Q: The target is a KTSC domain-containing protein from Verrucomicrobiota, possibly a single domain of it: MPRAIGWNKRDPELGKLKIEARIFGNKLTFHRQAGRFEQWEEFTPDEEDWDTVNELAENKFQRGKVQAQHLKIIQARGRKF

The starting binder is a nanobody: EVQLVESGGGVVQPGGSLRLSCAASGFTSSLMYLYWYRQAAGIERELIASIHRSGSTSYVDSVKGRFTISRDNSENTMYLQMNSLRAEDTGLYYCAADEISDDPDDDPDYWGQGTLVTVSS

The predicted pose of the binder on its target:
Amino acid sequence: MPRAIGWNKRDPELGKLKIEARIFGNKLTFHRQAGRFEQWEEFTPDEEDWDTVNELAENKFQRGKVQAQHLKIIQARGRKF
Amino acid sequence: EVQLVESGGGVVQPGGSLRLSCAASGFTSSLMYLYWYRQAAGIERELIASIHRSGSTSYVDSVKGRFTISRDNSENTMYLQMNSLRAEDTGLYYCAADEISDDPDDDPDYWGQGTLVTVSS
């Protein structure tokens, strides 16, 4: 799996969802999985997803676990600068 | 440590309204999500509403259009406005919270002790 940042989200209807923000060839996509053996679906992130991934990416960058290039892509919400 | 304290529960007629509050204290700047759960007798706790620190909300279908979750980050307080209450809304209502984490547990990080809501004619 290429570079990914993951977390869990508790949804009142869908239950606990695993979320992954994935970067492959400078393309940022978001995927979710409703259960351990369920298929992953790509989805469009909302404002809570952006807030979460930006803080996780910054924390991981400070620990040397995310490259500066990838942090910039996430901060820009996948748009080119 | 974070502490959560609920208030506002009580007895109300069907069709009535209540507003629950959840006051958070301690190191609250790391809280990402706040939740309302409810528990009827003999049933597991059910997540009914969530709110992200960005203001984004989600609800279980059975309360959509009747309940509104909100948070006031400046006061570290979350609310649940419950309108059009029904007998099946009777139960113990808990607030809960998660810190931001890339490896959270199955259960929320923090829980209140609960406030009782009784809807009876």

How does it sit on the target?

A: Every structure and binding effect described here is computed, not measured. Numbering is sequential along each chain and follows no antibody scheme.

The binder's CDR2 loop meets a helical stretch of the target, with His52 hydrogen-bonding to target Thr52 and Arg53 forming salt bridges with target Asp51 and Glu55. Binder Tyr35, in CDR1, and much of CDR3 gather around target Arg10, which lies on a strand.

Q: With this design as the baseline, is the first trial, His52Asn/Asp106Glu, predicted to bind less well?

A: Yes, weaker binding is predicted. Binder His52 rests against target Glu48 and Asp51, while binder Asp106 pairs with target Lys16. The replacements remove a ring and lengthen an acidic side chain, but the variant has no reliable pose to show which matters.

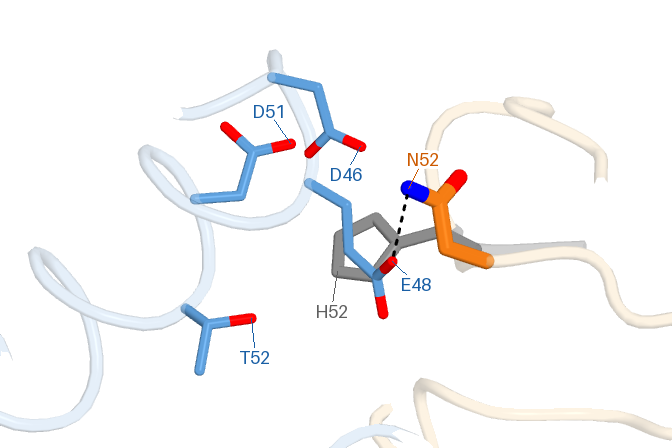
His52Asn is shown with the old side chain in gray, the new in orange, and target Asp46, Glu48, Asp51 and Thr52 in blue. Dashes in these pictures mark polar contacts in a single prediction; the text counts only contacts that most of the models share.

Q: What happens to affinity when Tyr35Glu is introduced?

A: Predicted affinity falls sharply. The tyrosine lies against target Arg10. Glutamate could in principle pair with arginine, but no convincing complex emerges, suggesting that charge cannot substitute for the ring.

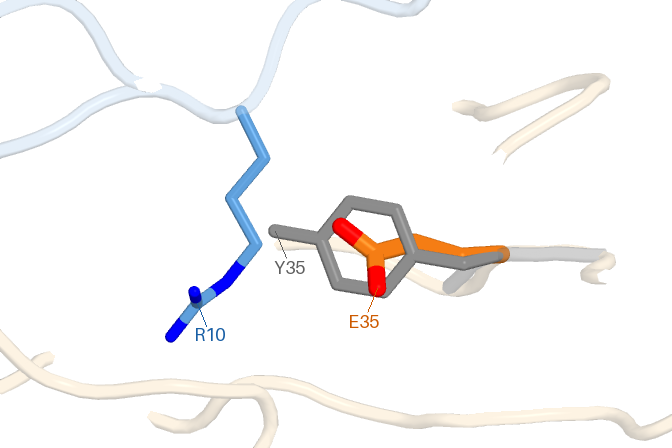
Tyr35Glu is laid onto the earlier pose beside target Arg10.

Q: How would you describe the impact of Pro108Ala?

A: Negligible, by prediction, so the baseline stays. This CDR3 proline leans on target Arg10, which alanine only grazes. A new contact between binder Tyr33 and target Lys9 may compensate.

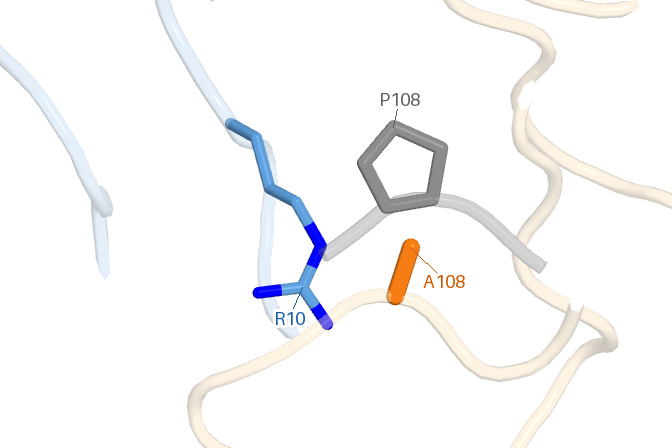
Pro108Ala is shown with target Arg10.

Q: Would one expect His52Leu to bind less well than the baseline?

A: Yes, far weaker binding is expected, with no dependable pose. Leucine offers bulk but cannot reproduce histidine's hydrogen bond to target Thr52, and probably suits this polar patch poorly.

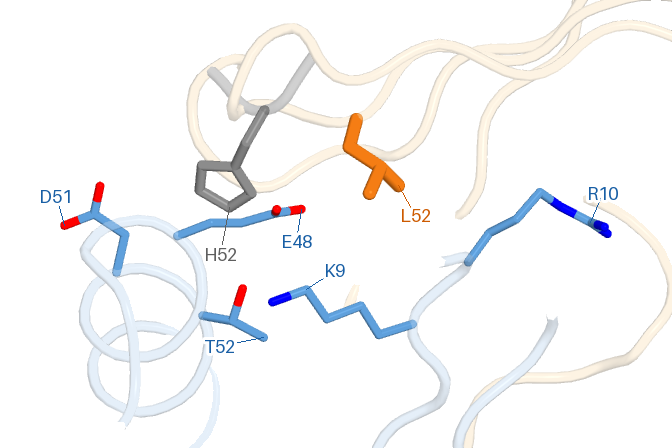
His52Leu appears with target Lys9, Arg10, Glu48, Asp51 and Thr52.

Q: What does Tyr35Gln do to affinity?

A: Computed affinity drops steeply, and the binder's placement becomes uncertain. Glutamine can form hydrogen bonds, but presumably cannot replace the broad aromatic surface against target Arg10.

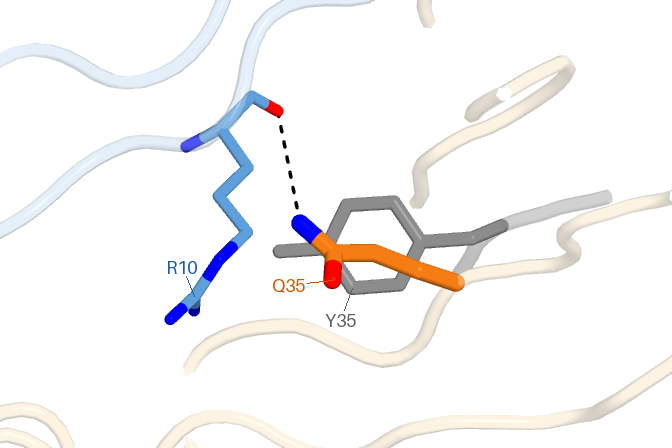
Tyr35Gln is shown beside target Arg10.

Q: What is the impact of Ser29Phe?

A: Strongly negative, the prediction says. This CDR1 serine has no lasting contact with the target and the variant has no trustworthy pose, so contacts do not explain the loss.

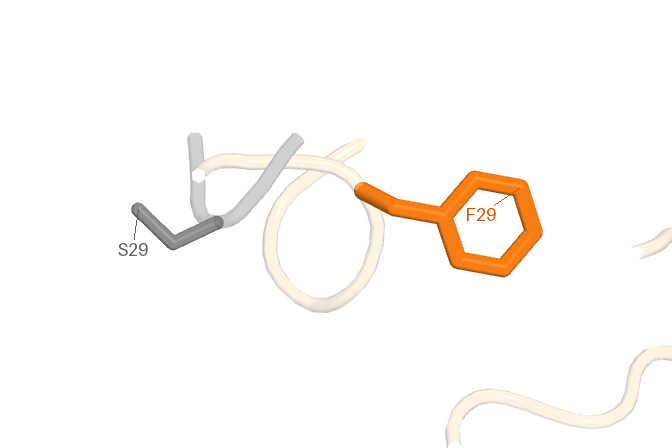
Ser29Phe is laid onto the earlier pose, with no target residue near enough to draw.

Q: Is Tyr35His/Asp102Gln expected to bind less well than the baseline?

A: Yes, much weaker binding is predicted. The ring against target Arg10 shrinks, and CDR3 loses the charge that pairs with target Lys60. Either could contribute, and the complex cannot be modelled with confidence.

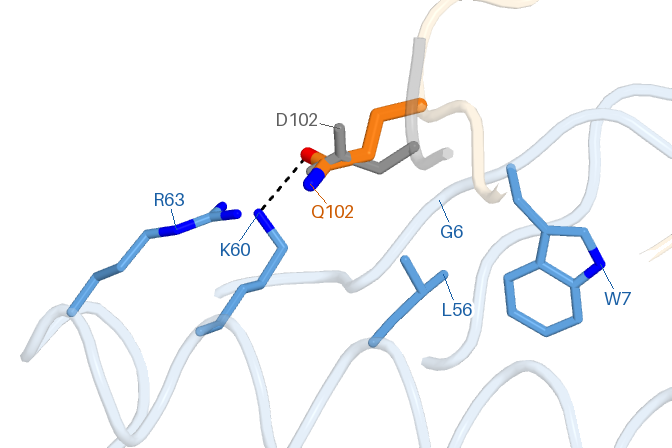
Asp102Gln appears with target Gly6, Trp7, Leu56, Lys60 and Arg63.

Q: What happens to affinity with Pro104Met?

A: Predicted affinity rises, and this becomes the baseline. The CDR3 proline touches only target Asn8. Methionine keeps that contact, reaches target Arg10 and Lys16, and makes a backbone hydrogen bond to Lys16. Its flexible side chain may fit along these long residues, and replacing proline also frees a backbone NH.

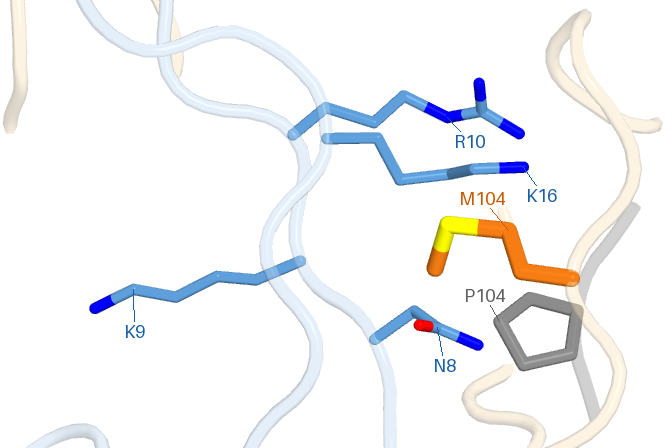
Pro104Met is shown with target Asn8, Lys9, Arg10 and Lys16.

Q: How would you describe the impact of His52Asn alone on this new baseline?

A: Strongly negative in the prediction, with no settled pose. Since both polar asparagine and nonpolar leucine fare badly, the site around target Glu48, Asp51 and Thr52 probably needs histidine's combination of ring shape and hydrogen bonding.

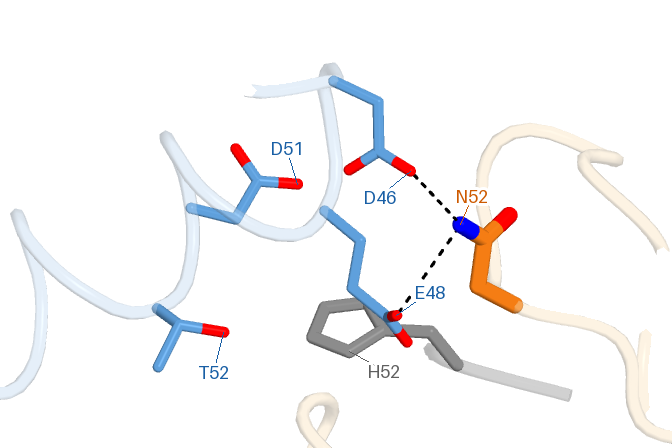
His52Asn appears with target Asp46, Glu48, Asp51 and Thr52.

Q: Would one expect Met104Trp to bind less well?

A: Yes, weaker binding is expected. Tryptophan still touches target Lys16 but leaves Asn8 and Arg10 for Lys18, Gln33, Gly35 and Arg36, and the backbone bond to Lys16 disappears. Neighboring binder residues gain backbone bonds, yet the ring may be too bulky for methionine's niche.

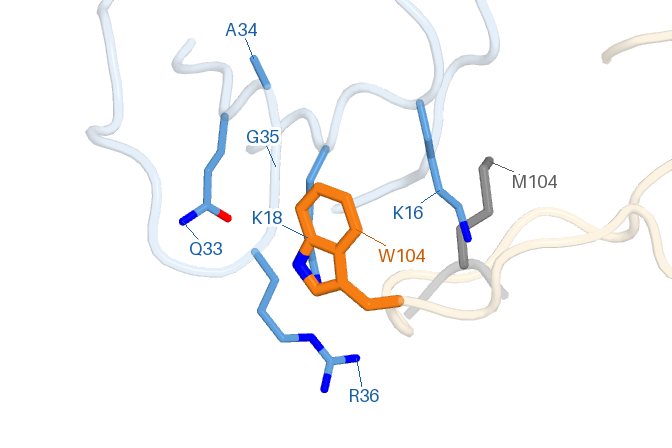
Met104Trp is shown near target Lys16, Lys18, Gln33 and Arg36, with the old binder laid onto the new pose.

Q: What happens to affinity when Asp102Leu is introduced?

A: Modelled affinity falls. In this baseline, binder Asp102 only skims the target, including Lys60. Leucine gains contact with target Gly6 and a backbone bond to Asn8, so the contacts do not explain the decline, though losing a negative charge near Lys60 might.

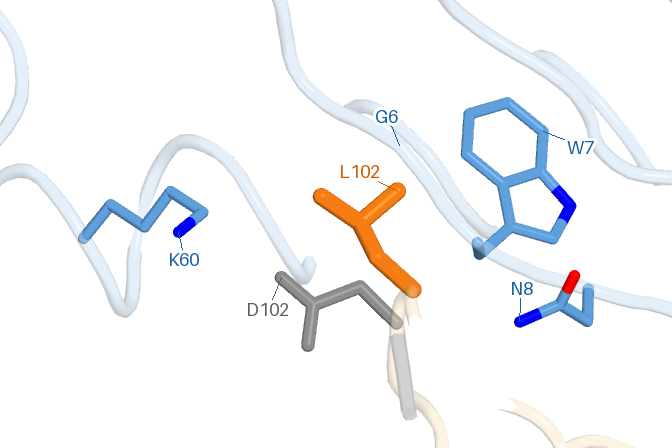
Asp102Leu appears with target Gly6, Trp7, Asn8 and Lys60.

Q: How does Ile100Leu affect binding?

A: Positively, by prediction, and Leu100 joins Met104 in the baseline. The CDR3 isoleucine sits against target Trp7 and Leu56; leucine keeps both and also reaches target Thr52. Branching farther from the backbone seems to fit this largely hydrophobic patch better.

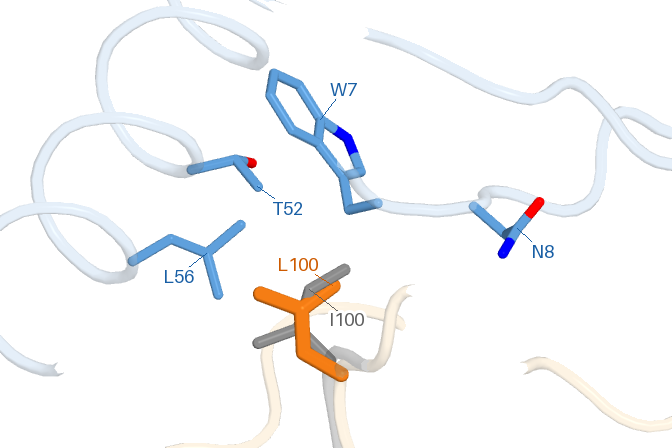
Ile100Leu is shown with target Trp7, Asn8, Thr52 and Leu56.

Q: Is Met104Pro/Pro108Trp predicted to bind less well?

A: Yes, far weaker binding is predicted. Proline gives up methionine's hold on target Asn8, Lys9, Arg10 and Lys16, merely brushing Asn8 and Lys18. Binder position 108 loses target Arg10 and finds no steady partner. Binder Tyr35 gains a hydrogen bond to Arg10's backbone, but this trial cannot separate the replacements' effects.

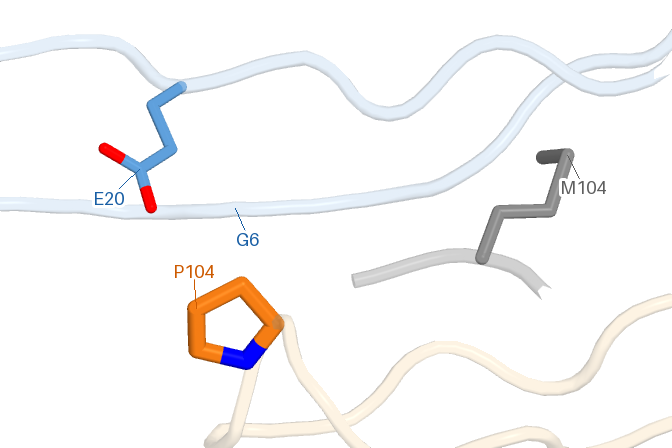
Met104Pro is shown near target Gly6 and Glu20, with the old binder laid onto the new pose.

Q: What does Arg53Gln/Asp107Pro do to affinity?

A: Predicted affinity falls a long way. In CDR2, salt bridges to target Asp51 and Glu55 become hydrogen bonds from a neutral side chain. In CDR3, proline loses the backbone bond to target Arg10, and neighboring Asp106 loses its salt bridge to target Lys16. Lost charge, a constrained loop or both could be responsible.

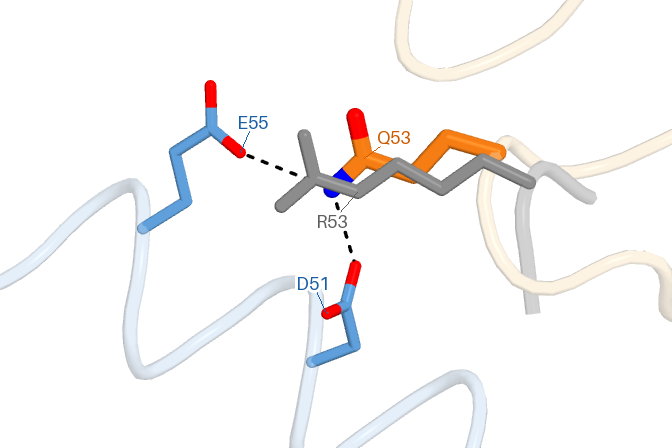
Arg53Gln appears with target Asp51 and Glu55.

Q: What is the impact of Met104Pro by itself?

A: Strongly negative, as computed. Proline retains only target Asn8, and the backbone bonds from binder position 104 to target Lys16 and from binder Asp102 to target Asn8 vanish. This reversal could be enough to explain the Met104Pro/Pro108Trp result.

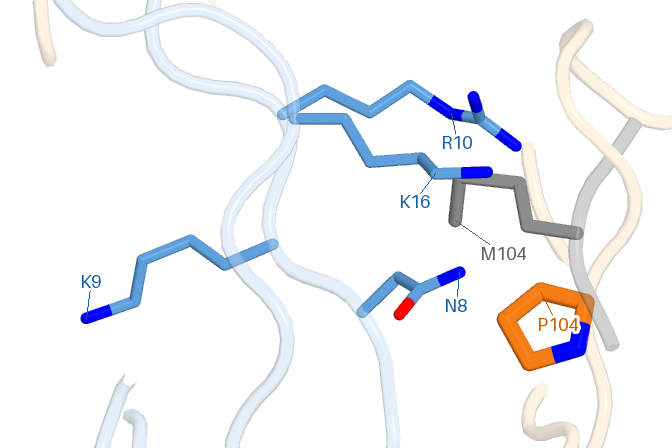
Met104Pro is shown with target Asn8, Lys9, Arg10 and Lys16.

Q: Would one expect Ser56His/Met104Pro to bind less well?

A: Yes, much weaker binding is expected, and no reliable pose emerges. Ser56, in CDR2, hydrogen-bonds to target Glu48, where histidine might be crowded. However, Met104Pro is so costly alone that histidine's effect remains unknown.

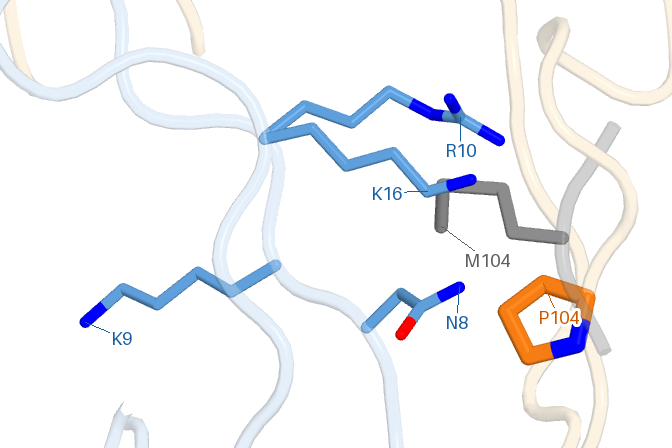
Met104Pro appears among target Asn8, Lys9, Arg10 and Lys16.

Q: What happens to affinity with Met32Asn/Pro108Trp?

A: Predicted affinity rises, and both replacements enter the baseline. In CDR1, methionine's packing against target Thr52 and Glu55 gives way to a hydrogen bond from asparagine to Thr52. Binder position 108 leaves target Arg10 and only brushes Lys16.

The pose also shifts. Binder Tyr35 hydrogen-bonds to Arg10's backbone, framework Tyr37 touches and hydrogen-bonds to that arginine, and binder Asp61 no longer sits near the like-charged target Glu13. These changes may outweigh the contacts lost with target Pro12 and Asn8.

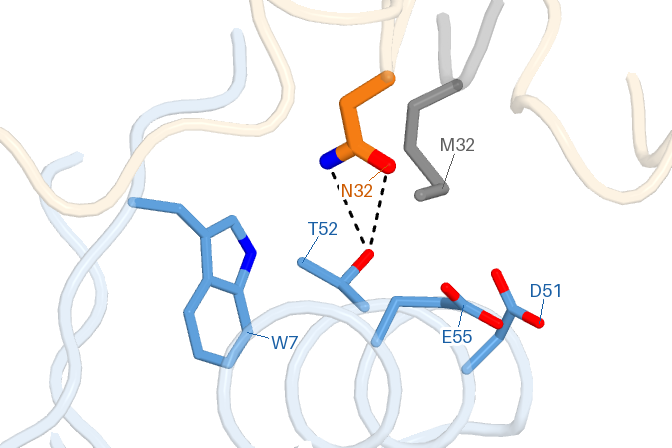
Met32Asn is shown with target Trp7, Asp51, Thr52 and Glu55.

Q: How would you describe the impact of Tyr35Phe?

A: Strongly negative in the prediction, leaving the pose uncertain. Phenylalanine keeps the ring but lacks the hydroxyl that can bond to target Arg10's backbone. Together with the glutamate and glutamine results, this suggests that ring and hydroxyl are both needed.

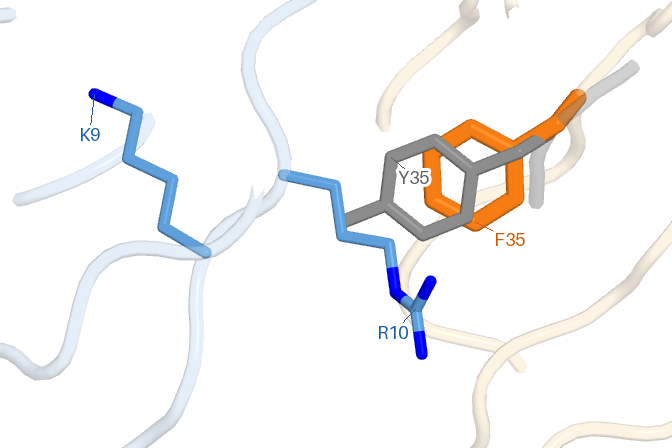
Tyr35Phe appears with target Lys9 and Arg10.

Q: Is Trp108Pro expected to bind less well than the baseline?

A: Yes, far weaker binding is predicted. Proline returns to target Arg10, binder Tyr35 and Tyr37 lose their hydrogen bonds to it, and binder Asp61 again approaches target Glu13. Because binder Asn32 stays, this isolates position 108. Tryptophan appears to help indirectly, perhaps by letting the loop make room for the tyrosines to engage Arg10.

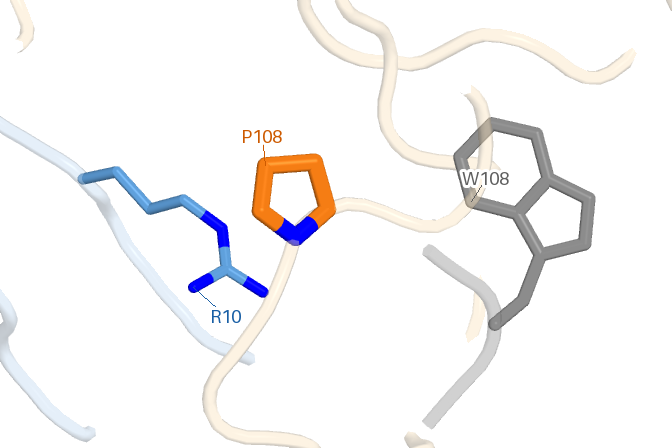
Trp108Pro is shown beside target Arg10, with the old binder laid onto the new pose.

Q: Which design is best overall?

A: The Met32Asn/Ile100Leu/Pro104Met/Pro108Trp design, which has a confidently modelled interface and is predicted to bind far better than the start. Its sequence is: EVQLVESGGGVVQPGGSLRLSCAASGFTSSLNYLYWYRQAAGIERELIASIHRSGSTSYVDSVKGRFTISRDNSENTMYLQMNSLRAEDTGLYYCAADELSDDMDDDWDYWGQGTLVTVSS

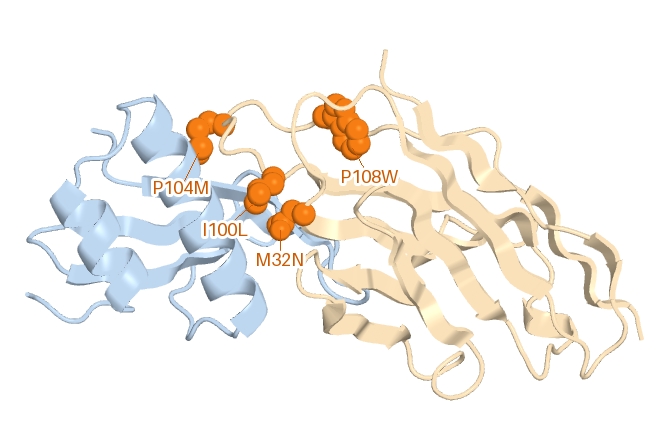
The final complex shows the target in pale blue and the binder in pale orange, with side chains that differ from the start as orange spheres.

Q: What does this target want from a binder?

A: The predictions favor surrounding target Arg10, with binder Tyr35 and Tyr37 supplying rings and hydrogen bonds, and Asp98 and Asp109 supplying salt bridges. Along the helix, they favor binder His52 against target Glu48 and Thr52, a positive Arg53 by target Asp51, and a hydrophobic Leu100 against target Leu56. Binder Asn32 adds a hydrogen bond there, although neither its benefit nor that of Arg53 is established separately.

In CDR3, they favor keeping the acidic Asp102 near target Lys60, with a flexible methionine at 104 and, alongside Asn32, tryptophan at 108. Methionine's partners vary between models and are target Lys18 and Glu20 in the final one, so loop shape may matter as much as any particular contact.

The predictions argue against replacing binder Tyr35 or His52, putting phenylalanine at 29 or tryptophan at 104, and restoring proline at 104 or 108.